The target is a putative Fis-like DNA-binding protein from Gammaproteobacteria.

Target sequence: MDVPSFEQEQSGEPASSGNLASGCVLAESVRNALDQYFETLDGQSSHDLYALVMNEVERPLLACVLERCNGNQSRAAALLGLNRATLRKKLRAHGLISENGHGNGNGAQR

Starting minibinder sequence: SNRMEKEMEELAKEGEKIAEEIKSEKAKKSVESIKELFEKSGSPVQAQFSLLNARIYLRLLKNKKENQ

Modelled complex:
């Protein structure tokens, strides 16, 4: 997969293979998880929801794009529409690039 | 596929354990509901979104447990 071809097709808005009518879209998955979580809380407080949810979506997004770019952070940043410095910060936070020994990068330990 | 089935099984076992530790029947029901969505999925894409649902929910449950 060549980078130039990829940048030319940037806008394609194909429906995911899951389709729009069946309701297994990304937005629905996030909503269902939060609805179930709020039911579990039953009125109790919670915090850090933004980061917790966004990190679970962001991790596979960044990993997939970086892999498609063969580890080239500049190309990945361009594809994602992020500044390179912003992308590097996010990659470190998710353990997807090593700075000093490595985190596991997949988020789960066992 | 077998990988997705293994991941869902692992997530569900972890979710059931956490639900028991925090003594939440609603959490048990939520884990069961997510498993059912995965089992009813008619395509690999639908199954992957059910896994995403499970990952998000479980992360939130873990955070709640750590704050007890």
């Amino acid at each position: 997969m060549d980078v130039p071809s990829f940048e030319q097709e940037q806008s394609g808005e194909p429906a995911s293979s899951g389709n729009l009518a069946s309701g297994c879209v990304l937005a629905e998955s996030v909503r269902n998880a939060l609805d179930q979580y709020f039911e579990t809380l039953d009125g109790q407080s919670s915090h850090d929801l933004y980061a917790l949810v966004m990190n679970e979506v962001e991790r596979p997004l960044l990993a997939c794009v970086l892999e498609r770019c063969n580890g080239n952070q500049s190309r990945a940043a361009a594809l994602l529409g992020l500044n390179r410095a912003t992308l590097r910060k996010k990659l470190r936070a998710h353990g997807l690039i090593s700075e000093n020994g490595h985190g596991n990068g997949n988020g789960a330990q066992r | 596929s077998n990988r997705m089935e293994k991941e869902m099984e692992e997530l569900a076992k972890e979710g059931e354990k956490i639900a028991e530790e925090i003594k939440s029947e609603k959490a048990k029901k939520s884990v069961e509901s997510i498993k059912e969505l995965f089992e009813k999925s008619g395509s690999p894409v639908q199954a992957q979104f059910s896994l995403l649902n499970a990952r998000i929910y479980l992360r939130l449950l873990k955070n709640k447990k750590e704050n007890q």

Every structure and every effect on binding described here comes from computation, not experiment.

What is the expected effect of changing binder isoleucine 22, which grazes target Thr40, to asparagine? It is expected to diminish binding, so the starting design remains the current lead. No reliable bound arrangement emerges, perhaps because a polar side chain disturbs packing between the binder's own helices.

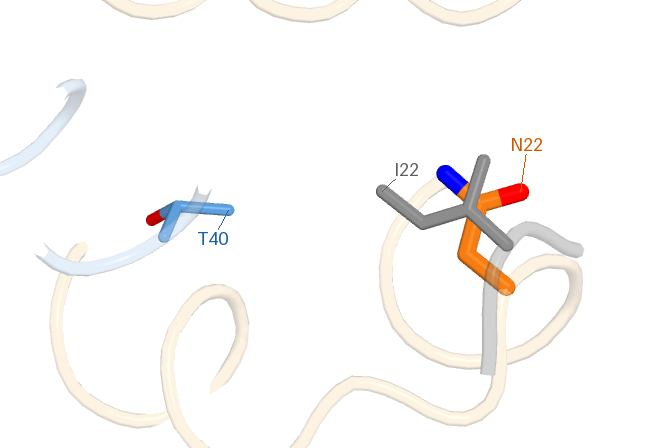
Isoleucine 22 to asparagine near target Thr40, with the old side chain gray, the new one orange and target residues blue. Dashes in these pictures mark polar contacts in a single prediction; only those that persist from model to model count as bonds in the text.

Binder Leu61 lightly brushes target Tyr37 and Thr40. Does the leucine 61 to tyrosine variant gain or lose affinity? It loses predicted affinity and is set aside. The complex cannot be modelled with confidence; the larger ring may not fit here.

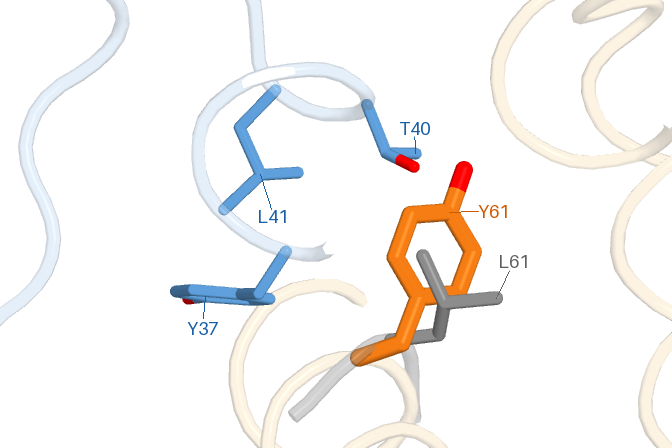
Leucine 61 to tyrosine, with target Tyr37, Thr40 and Leu41.

Binder Phe49 rests against target Val25 and Leu26, and its backbone hydrogen-bonds to target Ser29. Gain, loss or no change from phenylalanine 49 to glycine? A large predicted gain, making this the current lead. The backbone bond survives, while binder Val45 now meets target Val25 and binder Asn53 meets target Asn32. Removing the ring probably lets the helices settle closer, outweighing glycine's usual cost to helix stability.

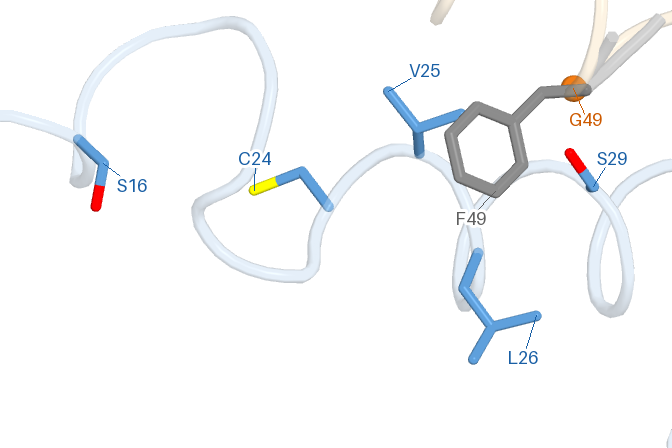
Phenylalanine 49 to glycine, with target Ser16, Cys24, Val25, Leu26 and Ser29.

Binder Gly49 offers only that backbone bond to target Ser29. Could glycine 49 to glutamine cost the binder some grip? Yes, the modelled grip loosens greatly, and glycine stays. Glutamine keeps the bond, touches target Val25, Glu28 and Ser29, and hydrogen-bonds to Glu28. These additions apparently cannot repay the cost of fitting a side chain here.

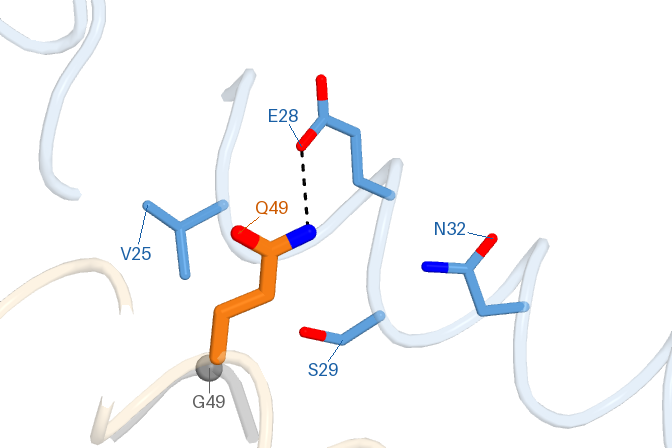
Glycine 49 to glutamine, with target Val25, Glu28, Ser29 and Asn32.

In the current lead, Lys64 lies against target Tyr37, Leu41 and Gln44 and hydrogen-bonds to the backbone of target Ser45. Would lysine 64 to arginine make a stronger or weaker binder? Weaker, by prediction, so it is not adopted. Arginine retains only the Leu41 contact, suggesting that its broad, flat tip fits poorly despite carrying the same charge.

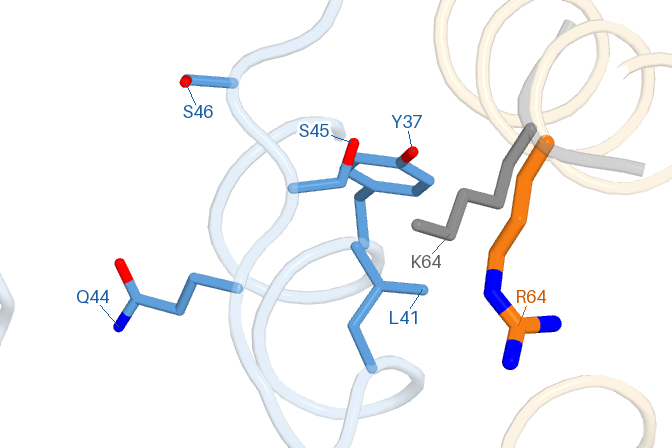
Lysine 64 to arginine, with target Tyr37, Leu41, Gln44, Ser45 and Ser46.

Binder Ala27 just reaches target Thr40. What should alanine 27 to leucine do to binding? It is expected to diminish binding sharply, and alanine is kept. Leucine makes fuller contact with Thr40, which does not explain the loss, though crowding is possible.

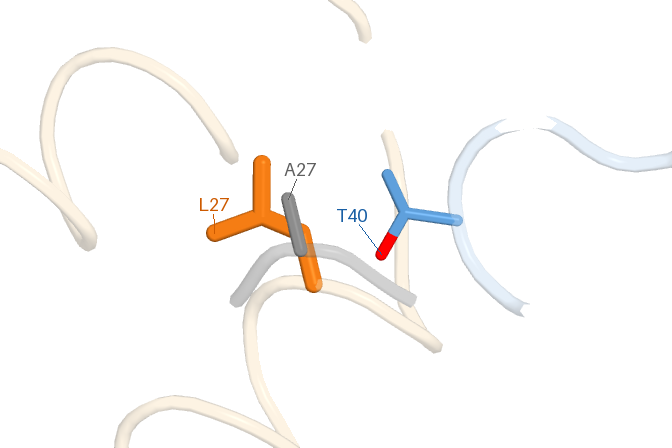
Alanine 27 to leucine, with target Thr40.

Binder Tyr57 contacts target Ala33, Gln36 and Tyr37 and hydrogen-bonds to Thr40. Binder Arg59 touches target Leu52, forms a salt bridge with target Glu56 and sits near the target's own Arg59. Does combining tyrosine 57 to threonine with arginine 59 to lysine raise or lower affinity? Predicted affinity falls steeply, and both are dropped. The binder has no dependable placement. Losing the aromatic ring is a plausible cause, but the two effects cannot be separated.

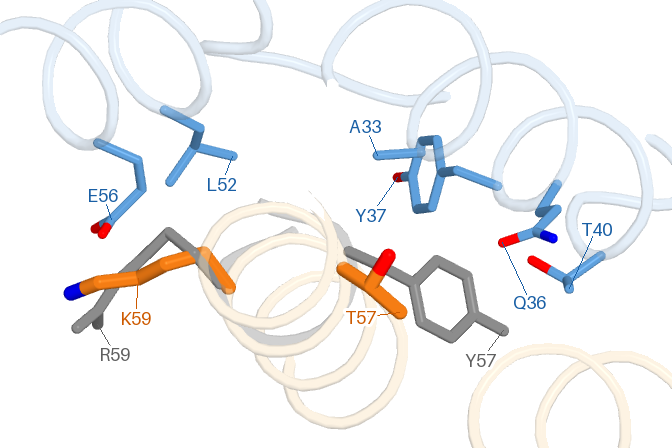
Tyrosine 57 to threonine and arginine 59 to lysine, with target Ala33, Gln36, Tyr37, Thr40, Leu52 and Glu56.

Binder Leu52 leans on target Ser29. Gain, loss or no change from leucine 52 to tyrosine? A predicted loss, so leucine stays. Tyrosine reaches target Pro60 instead, binder Asn53 stops packing against target Ala33, and binder Ile56 and Leu60 lose target Val53. The ring seems to lever the helix away from these nonpolar residues.

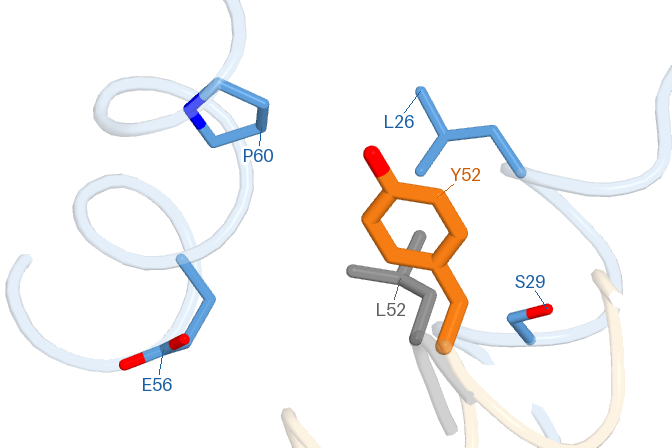
Leucine 52 to tyrosine, with target Leu26, Ser29, Glu56 and Pro60.

Binder Asn53 touches target Ser29, Asn32 and Ala33, hydrogen-bonding to the Ala33 backbone, while binder Ile56 nestles among target Val30, Ala33, Val53 and Glu56. Would asparagine 53 to tyrosine with isoleucine 56 to leucine bind more strongly or more weakly? Far more weakly, by prediction, and neither is kept. No trustworthy complex emerges. Either added bulk at 53 or altered branching at 56 could spoil the fit around Ala33.

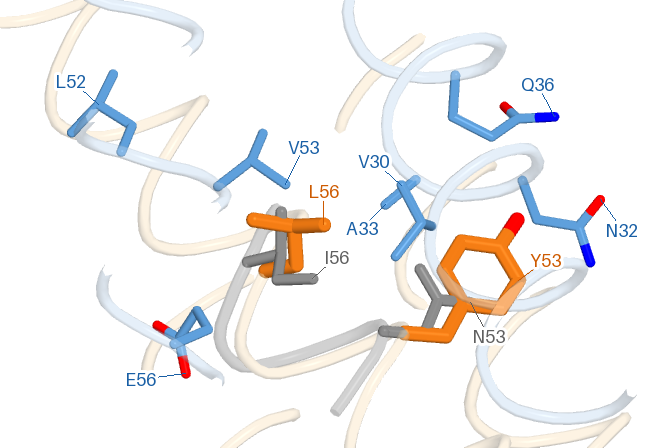
Asparagine 53 to tyrosine and isoleucine 56 to leucine, with target residues including Val30, Asn32, Ala33 and Val53.

Binder Lys26 touches target Glu39 and forms a salt bridge with target Asp42, while binder Tyr57 meets target Ala33, Gln36, Tyr37 and Thr40. Could lysine 26 to leucine with tyrosine 57 to tryptophan loosen the grip? Yes, the computed grip loosens greatly, and the current lead stands. The binding position becomes uncertain; the missing charge, the larger ring or both may be responsible.

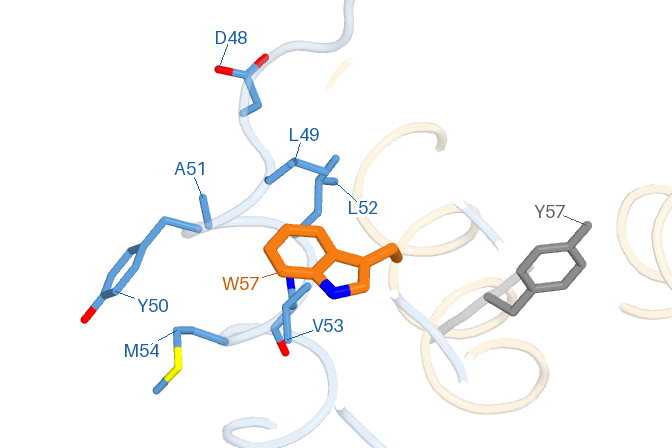
Tyrosine 57 to tryptophan, with the variant overlaid on the earlier design's pose and target Asp48 through Met54 drawn.

Binder Asn63 sits against target Leu52. What effect is expected from asparagine 63 to valine? Diminished binding is expected, so valine is discarded. The Leu52 contact persists, and binder Lys64 trades target Tyr37 for Thr40. Binder Arg59 loses its salt bridge to target Glu56 but also escapes the nearby positive charge. These mixed shifts leave the cause unclear, although valine generally suits helices poorly.

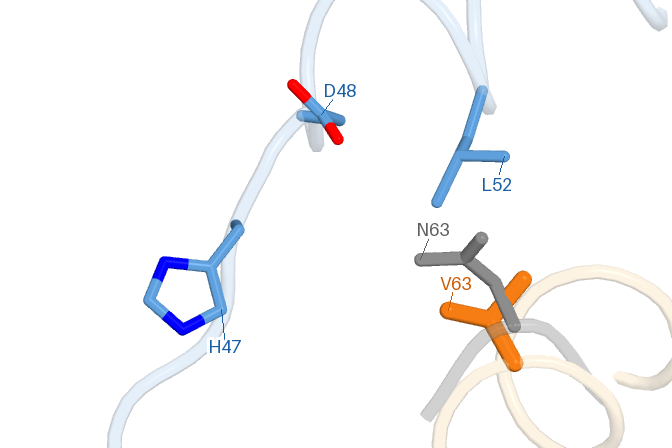
Asparagine 63 to valine, with target His47, Asp48 and Leu52.

Binder Tyr57 meets target Ala33, Gln36, Tyr37 and Thr40, and binder Leu60 fits among target Tyr37, Leu49, Leu52 and Val53. Does tyrosine 57 to arginine with leucine 60 to alanine gain or lose affinity? It loses a great deal of predicted affinity and is set aside. No convincing bound structure results, probably because the pair together strips away much of the binder's hydrophobic contact surface.

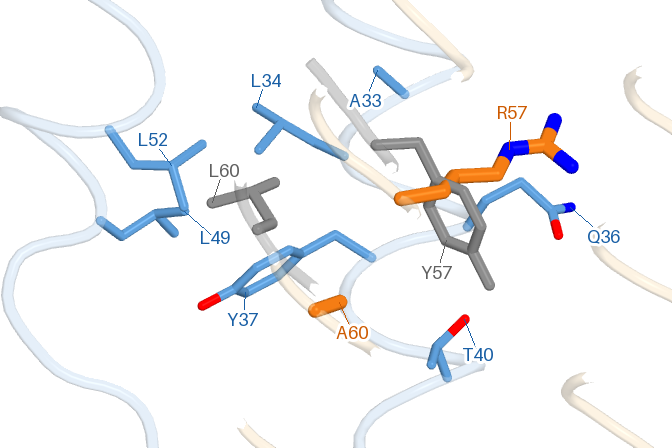
Tyrosine 57 to arginine and leucine 60 to alanine, with target residues including Tyr37, Thr40, Leu49 and Leu52.

Binder Gly49 holds target Ser29 through its backbone. Gain, loss or no change from glycine 49 to tyrosine? A large predicted loss, so glycine remains. Tyrosine keeps that bond and touches target Val25 and Leu26, as phenylalanine does, and binder Gln68 gains a hydrogen bond to target Gln44. However, binder Val45 and Asn53 lose target Val25 and Asn32, respectively, supporting the idea that a ring props the helices apart.

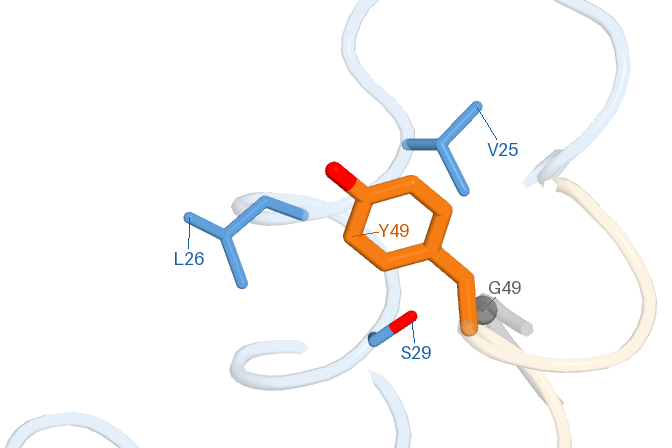
Glycine 49 to tyrosine, with target Val25, Leu26 and Ser29.

Could changing binder asparagine 63, which touches target Leu52, to histidine cost some grip? No, the predicted grip tightens, and this becomes the current lead. Histidine keeps Leu52 and adds a hydrogen bond to the backbone of target His47. Binder Arg59 and Lys64 change contacts just as they do with valine, so the new bond to the target's loop is the likeliest source of the gain.

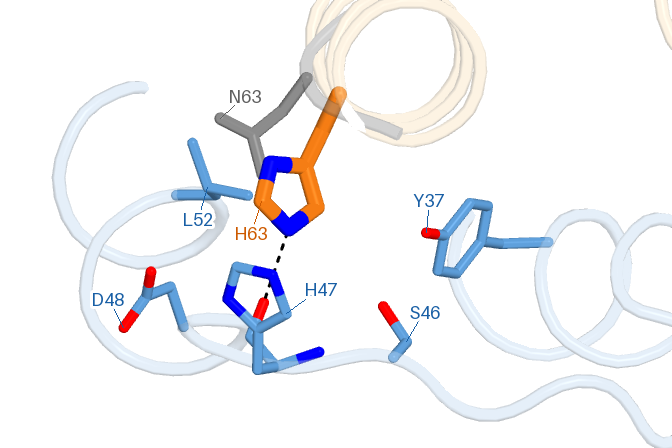
Asparagine 63 to histidine, with target Tyr37, Ser46, His47, Asp48 and Leu52.

Binder Asn53 contacts target Ser29, Asn32 and Ala33, while binder Lys64 now touches target Thr40 and Leu41 and hydrogen-bonds to Gln44. Would asparagine 53 to glutamate with lysine 64 to leucine give a stronger or weaker binder? Stronger, by prediction, and both enter the current lead. Glu53 keeps its neighbors but hydrogen-bonds to target Gln36 instead of the Ala33 backbone, and binder Ser30 also bonds to Gln36. Leu64 only skims the target, and binder Leu61 loses its packing against target Thr40. The bonds to Gln36 may explain the gain, though neither substitution is tested alone.

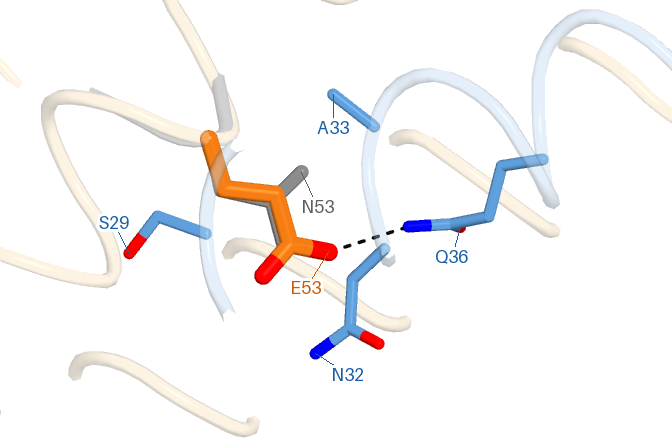
Asparagine 53 to glutamate, with target Ser29, Asn32, Ala33 and Gln36.

Binder Tyr57 rests on target Gln36 and Tyr37 and hydrogen-bonds to Thr40, while binder Leu64 skims target Tyr37, Thr40, Leu41 and Gln44. What is expected from tyrosine 57 to phenylalanine with leucine 64 to glutamine? Essentially no effect on binding is expected, so the current lead stands. Phe57 keeps the ring contacts without the hydrogen bond. Gln64 touches target Thr40 and Leu41 and bonds to the Thr40 backbone, and binder Leu61 regains Thr40. Either the hydroxyl matters little or the new contacts offset its loss.

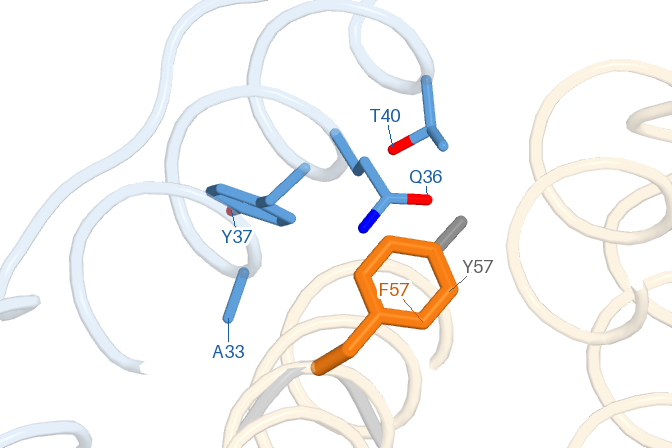
Tyrosine 57 to phenylalanine, with target Ala33, Gln36, Tyr37 and Thr40.

Binder Glu53 touches target Ser29, Asn32 and Ala33 and hydrogen-bonds to Gln36. Does the glutamate 53 to proline variant gain or lose affinity? Predicted affinity drops sharply, and glutamate stays. Proline retains only Ser29. Binder Gly49 loses its backbone bond, and binder Ser30 and Val45 stop packing against target Gln36 and Val25, respectively. Lacking a backbone amide hydrogen, proline probably distorts the binding helix.

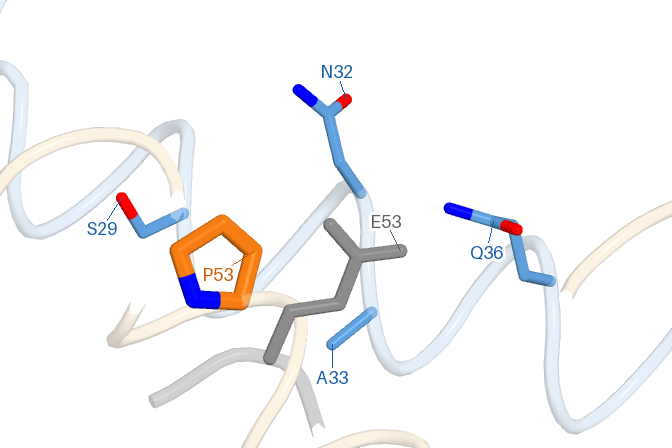
Glutamate 53 to proline, with target Ser29, Asn32, Ala33 and Gln36.

The best design overall carries phenylalanine 49 to glycine, asparagine 53 to glutamate, asparagine 63 to histidine and lysine 64 to leucine. It is predicted to bind far better than the start, with a confidently modelled interface.

Final sequence: SNRMEKEMEELAKEGEKIAEEIKSEKAKKSVESIKELFEKSGSPVQAQGSLLEARIYLRLLKHLKENQ

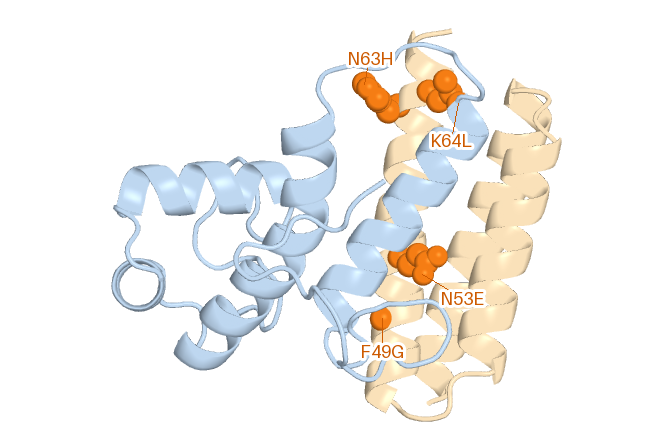
The final complex, with the target pale blue, the binder pale orange and side chains that differ from the start as orange spheres.

The predictions favor a binder whose third helix lies close against the target. Glycine at 49 appears to allow that approach at target Ser29, with binder Val45 and Leu52 packing on either side. Binder Ile56 and Leu60 supply aliphatic side chains for target Val30, Ala33, Tyr37, Leu52 and Val53, while tyrosine, or possibly phenylalanine, at 57 covers target Gln36 and Tyr37. Around this core, the favored design places polar partners: binder Glu53 and Ser30 for target Gln36, binder His63 for the backbone of target His47, and binder Lys26 for target Asp42. Position 64 seems not to need a positive charge.

The predictions disfavor added bulk at binder positions 27, 49, 52 and 61, asparagine at 22, proline at 53, valine at 63 and arginine at 64. Replacing Ile56 or Leu60, or putting threonine, arginine or tryptophan at 57, also looks risky, although that evidence comes only from paired substitutions.